Mutational analysis of a minibinder against a plasmid stabilization protein

The target is a plasmid stabilization protein from Gammaproteobacteria, possibly a single domain of it: MTYSLSIHREAKKDIKKLHPHIRNRIITALEQISENPRLYGSILLSGYTDLYRYRVGHHRIIYRINDDELEILVLDAKPRGEAYKKY

The starting design is a 90-residue helical minibinder: HKLTRKERIEREVRWMRNVAEELARKAEEAVRSPGLSKEEIRDELSDYIAILNVMIDMLEEFAEENEEAKEVVELVKRIRERLVRMLRAV

Predicted starting complex, target first:
Amino acid sequence: MTYSLSIHREAKKDIKKLHPHIRNRIITALEQISENPRLYGSILLSGYTDLYRYRVGHHRIIYRINDDELEILVLDAKPRGEAYKKY
Amino acid sequence: HKLTRKERIEREVRWMRNVAEELARKAEEAVRSPGLSKEEIRDELSDYIAILNVMIDMLEEFAEENEEAKEVVELVKRIRERLVRMLRAV
Repeated sequence: MTYSLSIHREAKKDIKKLHPHIRNRIITALEQISENPRLYGSILLSGYTDLYRYRVGHHRIIYRINDDELEILVLDAKPRGEAYKKY
Repeated sequence: HKLTRKERIEREVRWMRNVAEELARKAEEAVRSPGLSKEEIRDELSDYIAILNVMIDMLEEFAEENEEAKEVVELVKRIRERLVRMLRAV
């Protein structure tokens, strides 16, 4: 049983701008998430809403699992802690 | 059964309201946690704010064709402001 994985447009832009080494690691992680969305290292952020976090080096991937539709939506793939740098 | 576009947007808007409300509760729990360092609290709040930012972008697009999205985007913005204040106070 395979999930279809989609990437929110801003997350897609962020991934495309990464240096090749971290970008390749992010892409590999997305493939692993697509094959096993609850893989080792994935942290449940919200059980009611099926939000998860997966760390890749200094970055993290935030994504939603929809089991009914077999869909994964990647919401964000930024460095950890970036939001408090802005605020 | 496959949902119509209108029904999918309605479900997404409700999902985003629920996410925002849950993240607000989790933020309050995190700042009160004796087991988390200040850095860990900042990291958690930062991730929650990042999620809220994505949701605001999505809701603003839905608001062009869904009235509930107009209300929910304002709710999510208020929650984001609350979390930002919590983050600054850590």

The site centres on target strand residues L51, I62 and L75, flanked by arginines R53, R60 and R64. Binder helix 2 lies across these strands, helix 1 meets the target loop from L45 to T49, and helix 3 touches Y84 and Y87 near the target's C terminus. All structures and outcomes here are computed, and none has been confirmed by experiment. Each design is made from, and compared with, the best one so far, called the baseline. Mutations always refer to the binder.

(1) D47→E, when placed in the starting baseline, shifts predicted binding unfavorably. In helix 2, D47 forms salt bridges with target R53 and R60 and rests against target I62. Glutamate keeps these contacts, but binder E44 loses its bridge to target R53, binder S46 its hydrogen bond to the target A83 backbone, and binder V19 its contact with target L51. The extra methylene may disturb the surrounding fit.

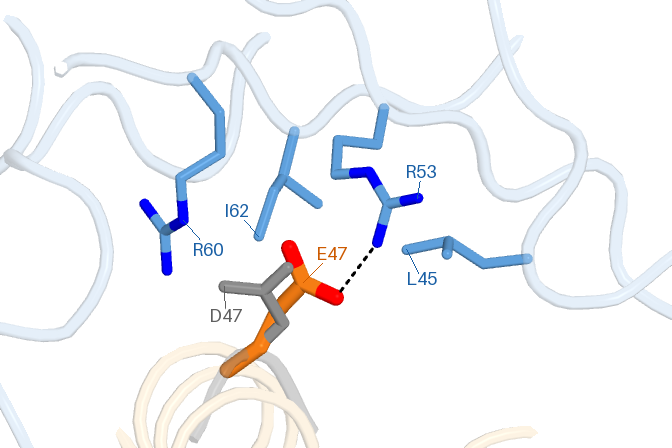
D47→E with target L45, R53, R60 and I62, showing the old side chain in gray, the new one in orange and target residues in blue. The close-ups each come from a single predicted structure, whose polar contacts are dashed; only those that persist from model to model count as bonds in the text.

(2) Within the binder, the V54→E change greatly decreases predicted affinity. V54 of helix 2 sits against target H8 and L75. The mutant cannot be placed reliably on the target, so its contacts are unknown, but burying a carboxylate against leucine would plausibly be costly. Valine stays.

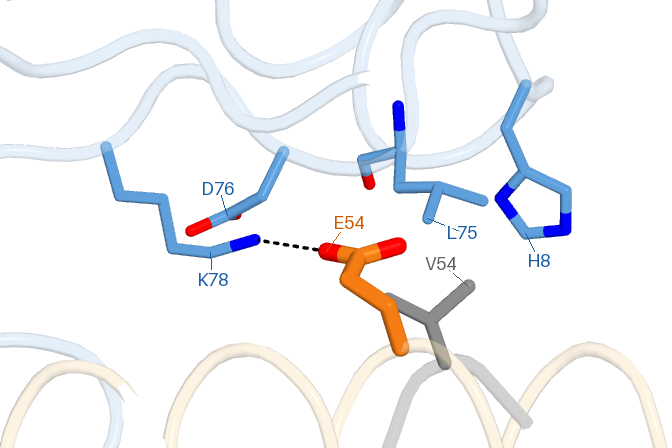
V54→E with target H8, L75, D76 and K78.

(3) The design carrying D43→L and D47→W is predicted to bind far less strongly than the baseline. Both helix 2 aspartates pair with target arginines, D43 with R80 and D47 with R53 and R60. The mutant yields no dependable binding geometry. Lost charge pairing and added bulk are likely causes, although the two mutations cannot be judged separately.

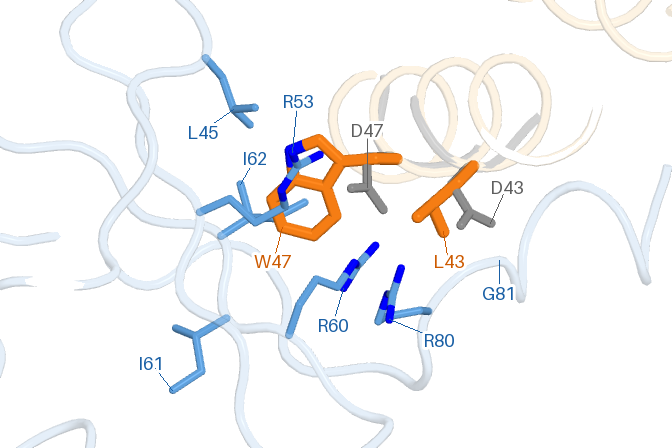
D43→L and D47→W, overlaid on the baseline pose, with target L45, R53, R60, I61, I62, R80 and G81.

(4) In this binder, K26→A together with A50→S boosts predicted binding. A50 of helix 2 only grazes target R60 and D76, whereas serine adds a small hydroxyl that hydrogen-bonds to R60. In helix 1, alanine gives up the bond from K26 to the target L45 backbone and makes no stable contact. The hydrogen bond from binder E22 to target S46 and the salt bridge from binder D43 to target R80 also disappear. The serine bond may outweigh these losses, but neither mutation is tested alone. Both enter the baseline.

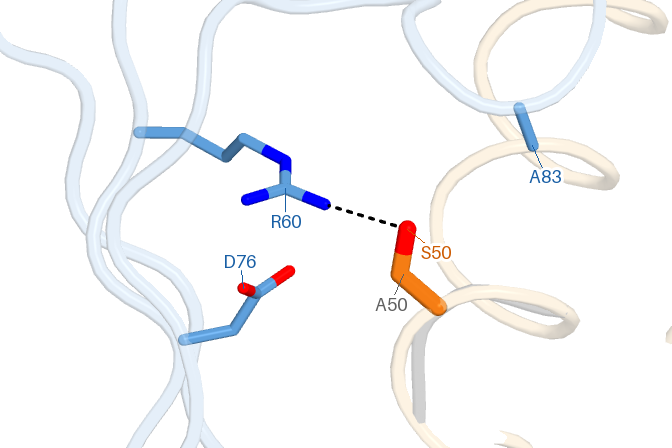
A50→S with target R60, D76 and A83.

(5) Once I51→V is in the sequence, affinity is expected to be higher. Both side chains nestle against target L51 and I62, valine with one carbon fewer. Binder E22 regains its hydrogen bond to target S46, and binder Y48 now contacts target L45, suggesting that the smaller residue lets helix 2 settle better on the strands. V51 is carried forward.

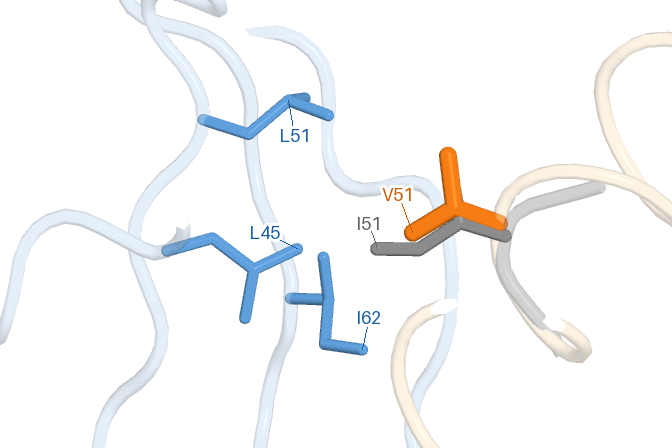
I51→V with target L45, L51 and I62.

(6) Binding is computed for Y48→F, which neither helps nor hurts. Either ring at this helix 2 position leans on target L45, so the tyrosine hydroxyl appears dispensable. The baseline keeps tyrosine.

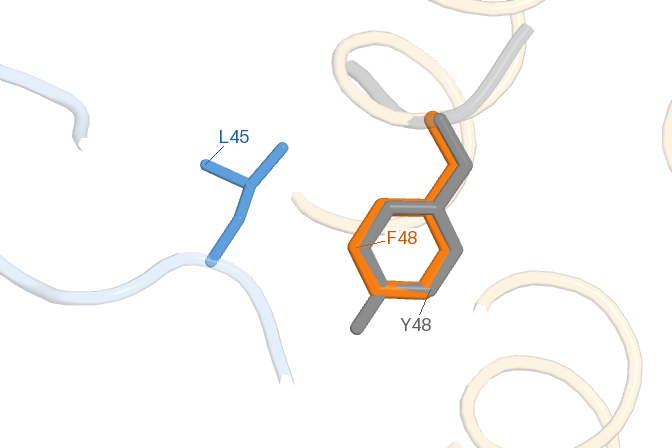
Binder Y48→F with target L45.

(7) R8→H and D47→V, placed together in the baseline, shift predicted binding unfavorably. In helix 1, histidine loses the salt bridge from R8 to target E71 and finds no lasting partner. Valine touches target L45, R60 and I62 but cannot pair with the charges of target R53 and R60. Binder S46 and S50 also lose their hydrogen bonds, while binder D43 and M58 gain contacts with target G81 and L73, respectively. The missing salt bridges probably matter, though either mutation could be responsible.

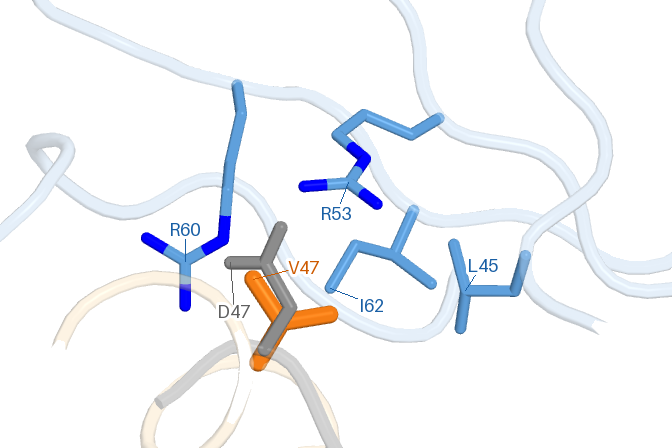
D47→V with target L45, R53, R60 and I62.

(8) The combined V51→I and V73→L change decreases the binder's predicted affinity. Position 73, in helix 3, has no persistent target contact with either residue. Isoleucine still meets target L51 and I62, but binder Y48 parts from target L45. This mirrors design 5 and points to the larger residue at position 51, without excluding an effect of L73 within the binder.

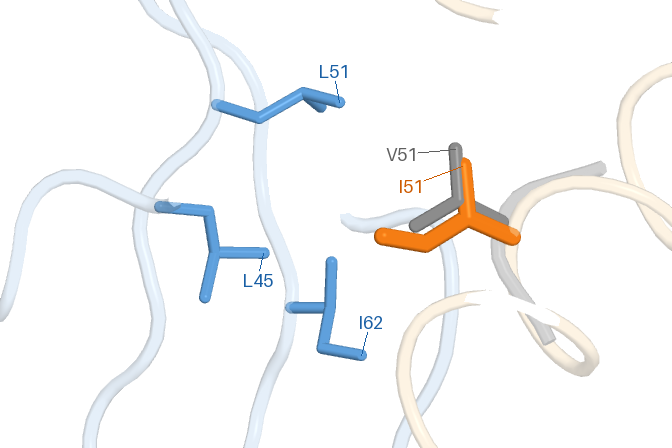
V51→I with target L45, L51 and I62.

(9) The design with D47→E and Y48→L is modelled as binding much less strongly than the baseline. Glutamate again preserves the bridges to target R53 and R60, yet the hydrogen bonds from binder S46 and S50 are lost. Leucine fails to hold the ring's contact with target L45, while binder M58 gains one with target L73. An overlong acid and a missing aromatic ring may compound each other, but their shares are unresolved.

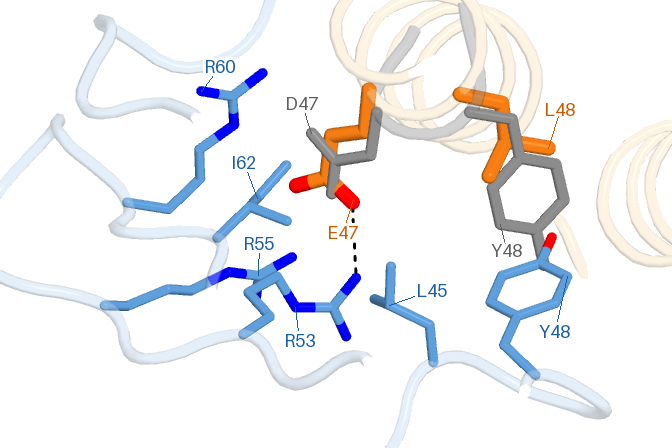
Binder D47→E and Y48→L with target L45, Y48, R53, R55, R60 and I62.

(10) In this binder, L23→Q sharply reduces predicted binding. L23 of helix 1 only brushes target L45, S46 and T49, whereas glutamine lies against target Y48 and hydrogen-bonds to it. Binder W15 trades its bond to the target T49 backbone for contacts with target D50, binder V19 moves from target T49 to Y48, and binder E22 loses its bond to target S46. The polar amide seems to draw helix 1 and the loop into a poorer arrangement, despite the new contacts.

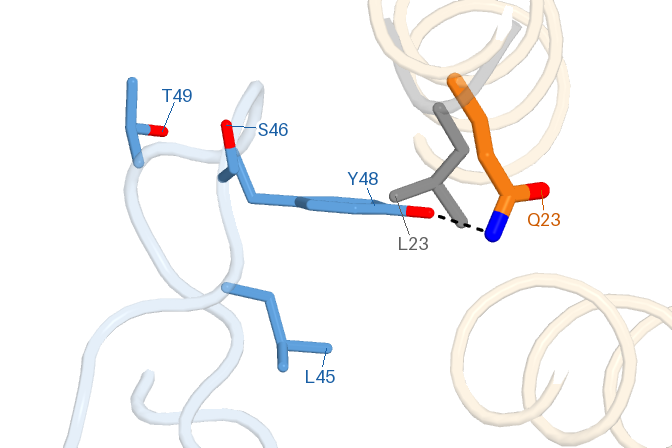
L23→Q with target L45, S46, Y48 and T49.

(11) With E44→W in the sequence, expected affinity is essentially unchanged. E44 of helix 2 forms a salt bridge with target R53, while tryptophan lies against target R53 and L45. Binder D43 gains a bridge to target R55, and binder Y48 a hydrogen bond to the target L45 backbone. These gains may roughly offset the lost charge pair. E44 is retained.

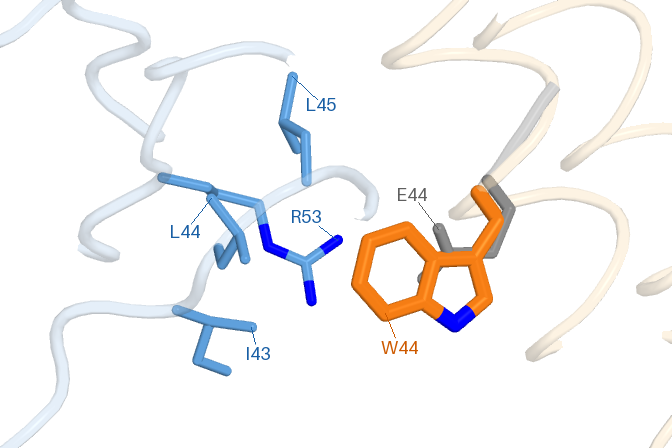
E44→W with target I43, L44, L45 and R53.

(12) Binding is computed for R8→K with W15→R, a pair that hurts it severely. In helix 1, R8 pairs with target E71, and W15 covers target L51 and R64 while hydrogen-bonding to the target T49 backbone. No reliable complex emerges for the mutant. Replacing a broad ring with a positive charge beside target R64 is a plausible cause, but the lysine may also contribute.

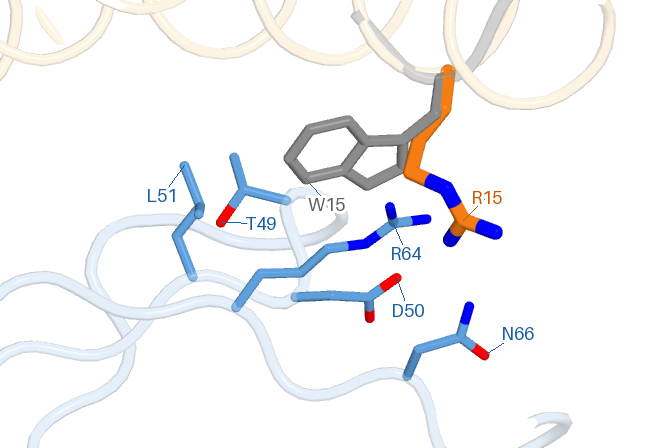
W15→R, overlaid on the baseline pose, with target T49, D50, L51, R64 and N66.

(13) D43→E, when placed in the baseline, leaves predicted binding about where it was. D43 of helix 2 makes only glancing contact with target R80 and G81, and the longer glutamate reaches target R55 to form a salt bridge. That pair may barely repay the cost of ordering flexible, hydrated side chains. The mutation is not kept.

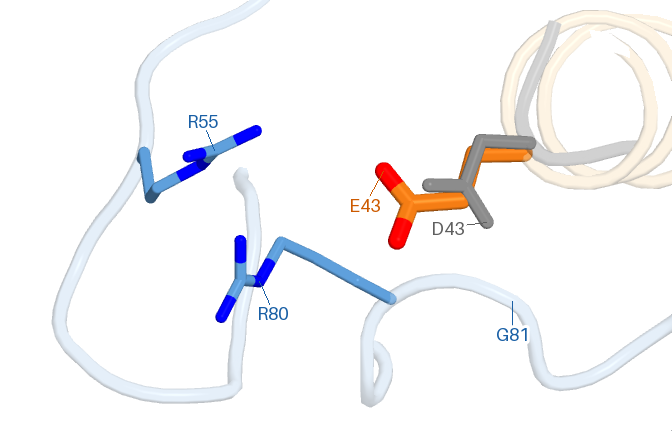
D43→E with target R55, R80 and G81.

(14) The L23→F change does not appreciably alter predicted affinity. Phenylalanine fits against target L45, S46, T49 and L51, where leucine hardly reaches the surface. Binder V19 gains contact with target L51 as binder V51 loses it, so packing may simply be redistributed. Together with design 10, this suggests that nonpolar character matters more here than size. Leucine remains.

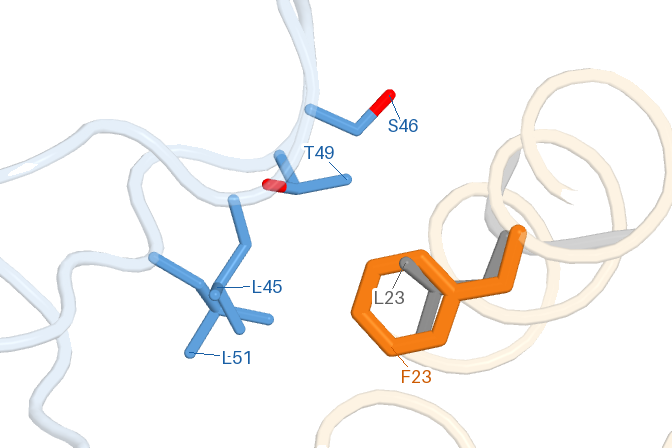
L23→F with target L45, S46, T49 and L51.

(15) The N53→F design is predicted to bind about as strongly as the baseline. N53 of helix 2 skims target Y87, whereas phenylalanine rests on target E10. The hydrogen bonds from binder S46 to target A83 and from binder S50 to target R60 are lost. Either the new packing compensates or those bonds contribute only modestly. The baseline is unchanged.

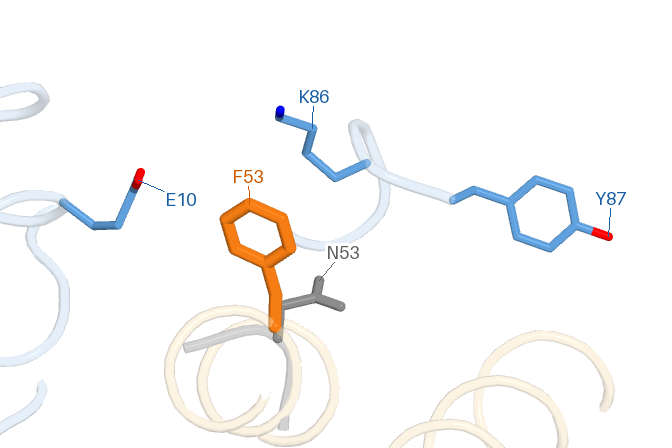
N53→F with target E10, K86 and Y87.

(16) In this binder, R42→V makes little difference to predicted binding. Both residues contact target Y84 from helix 2, which suggests that the ring needs only a hydrocarbon surface and gains little from the charge. Arginine stays.

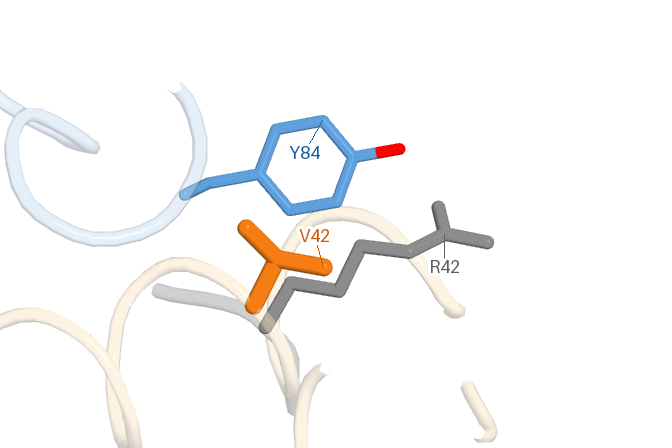
R42→V with target Y84.

(17) Once S46→Q is in the sequence, affinity is expected to be lower. Binder S46, in helix 2, sits against target G81 and hydrogen-bonds to the target A83 backbone. Glutamine keeps the first contact but loses the bond, probably because it is too long for so close an approach. A new salt bridge from binder R8 to target E69 does not make up the difference.

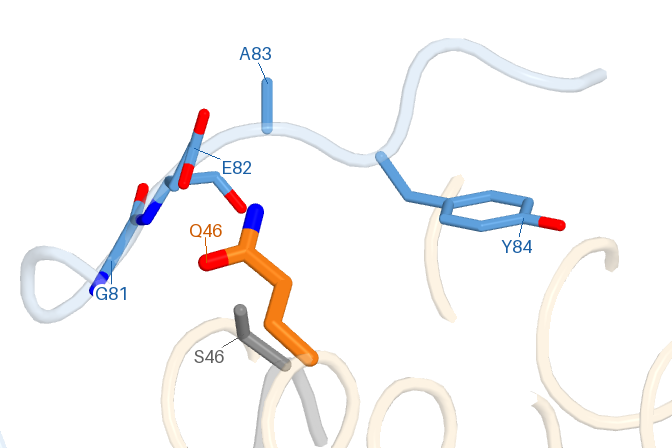
Binder S46→Q with target G81, E82, A83 and Y84.

(18) Binding is computed for S50→K, which hurts it. Lysine exchanges the serine's hydrogen bond to target R60 for a salt bridge with target D76 and contact with target A83. Binder R8, R11 and V51 also gain contacts with target E69, D68 and L75, respectively. These gains leave the decline unexplained, although a long cation may be poorly accommodated beside target R60.

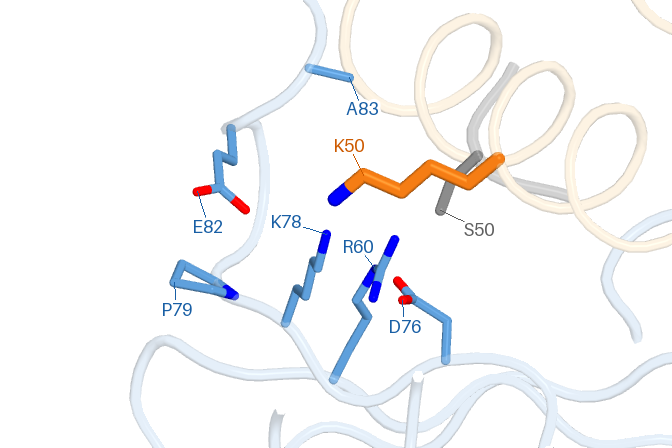
S50→K with target R60, D76, K78, P79, E82 and A83.

The best design overall is design 5, which carries K26→A, A50→S and I51→V, has a confidently modelled interface and is predicted to bind far better than the start: HKLTRKERIEREVRWMRNVAEELARAAEEAVRSPGLSKEEIRDELSDYISVLNVMIDMLEEFAEENEEAKEVVELVKRIRERLVRMLRAV

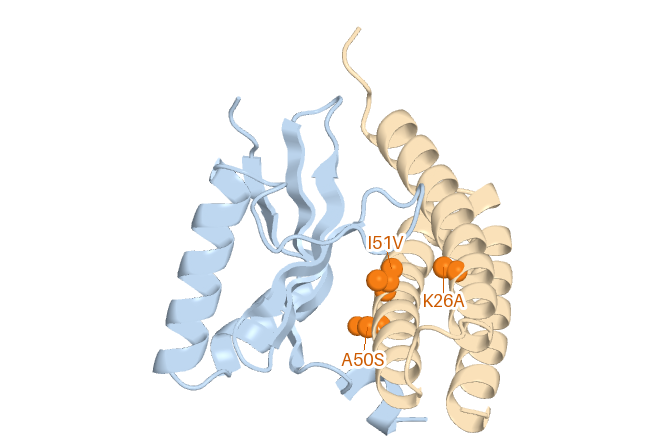
The final complex, with the target in pale blue, the binder in pale orange and the side chains from K26→A, A50→S and I51→V as orange spheres.

The predictions favor a binder whose helix 2 presents compact side chains to this target. Aspartate at position 47 pairs with target R53 and R60, and serine at 46 reaches the target A83 backbone. Serine at 50 bonds to target R60, although its benefit over alanine is seen only alongside K26→A. Valine at 51 fits target L51 and I62, valine at 54 meets target H8 and L75, and an aromatic ring at 48 covers target L45.

On helix 1, the favored designs keep W15 against target L51 and R64, and a nonpolar residue at 23. On helix 3, V84 and L87 contact target Y87 and Y84, respectively, but are never varied. Binder positions 42, 43, 44 and 53 each accept a substitution without clear predicted gain or loss.

The predictions argue against lengthening or neutralizing binder D47, enlarging the residues at 46, 50 or 51, placing an acid at 54 or an amide at 23, and, less certainly, putting a cation at 15. Added contacts alone do not ensure better predicted binding, which appears to depend more on side chains that fit without displacing their neighbours.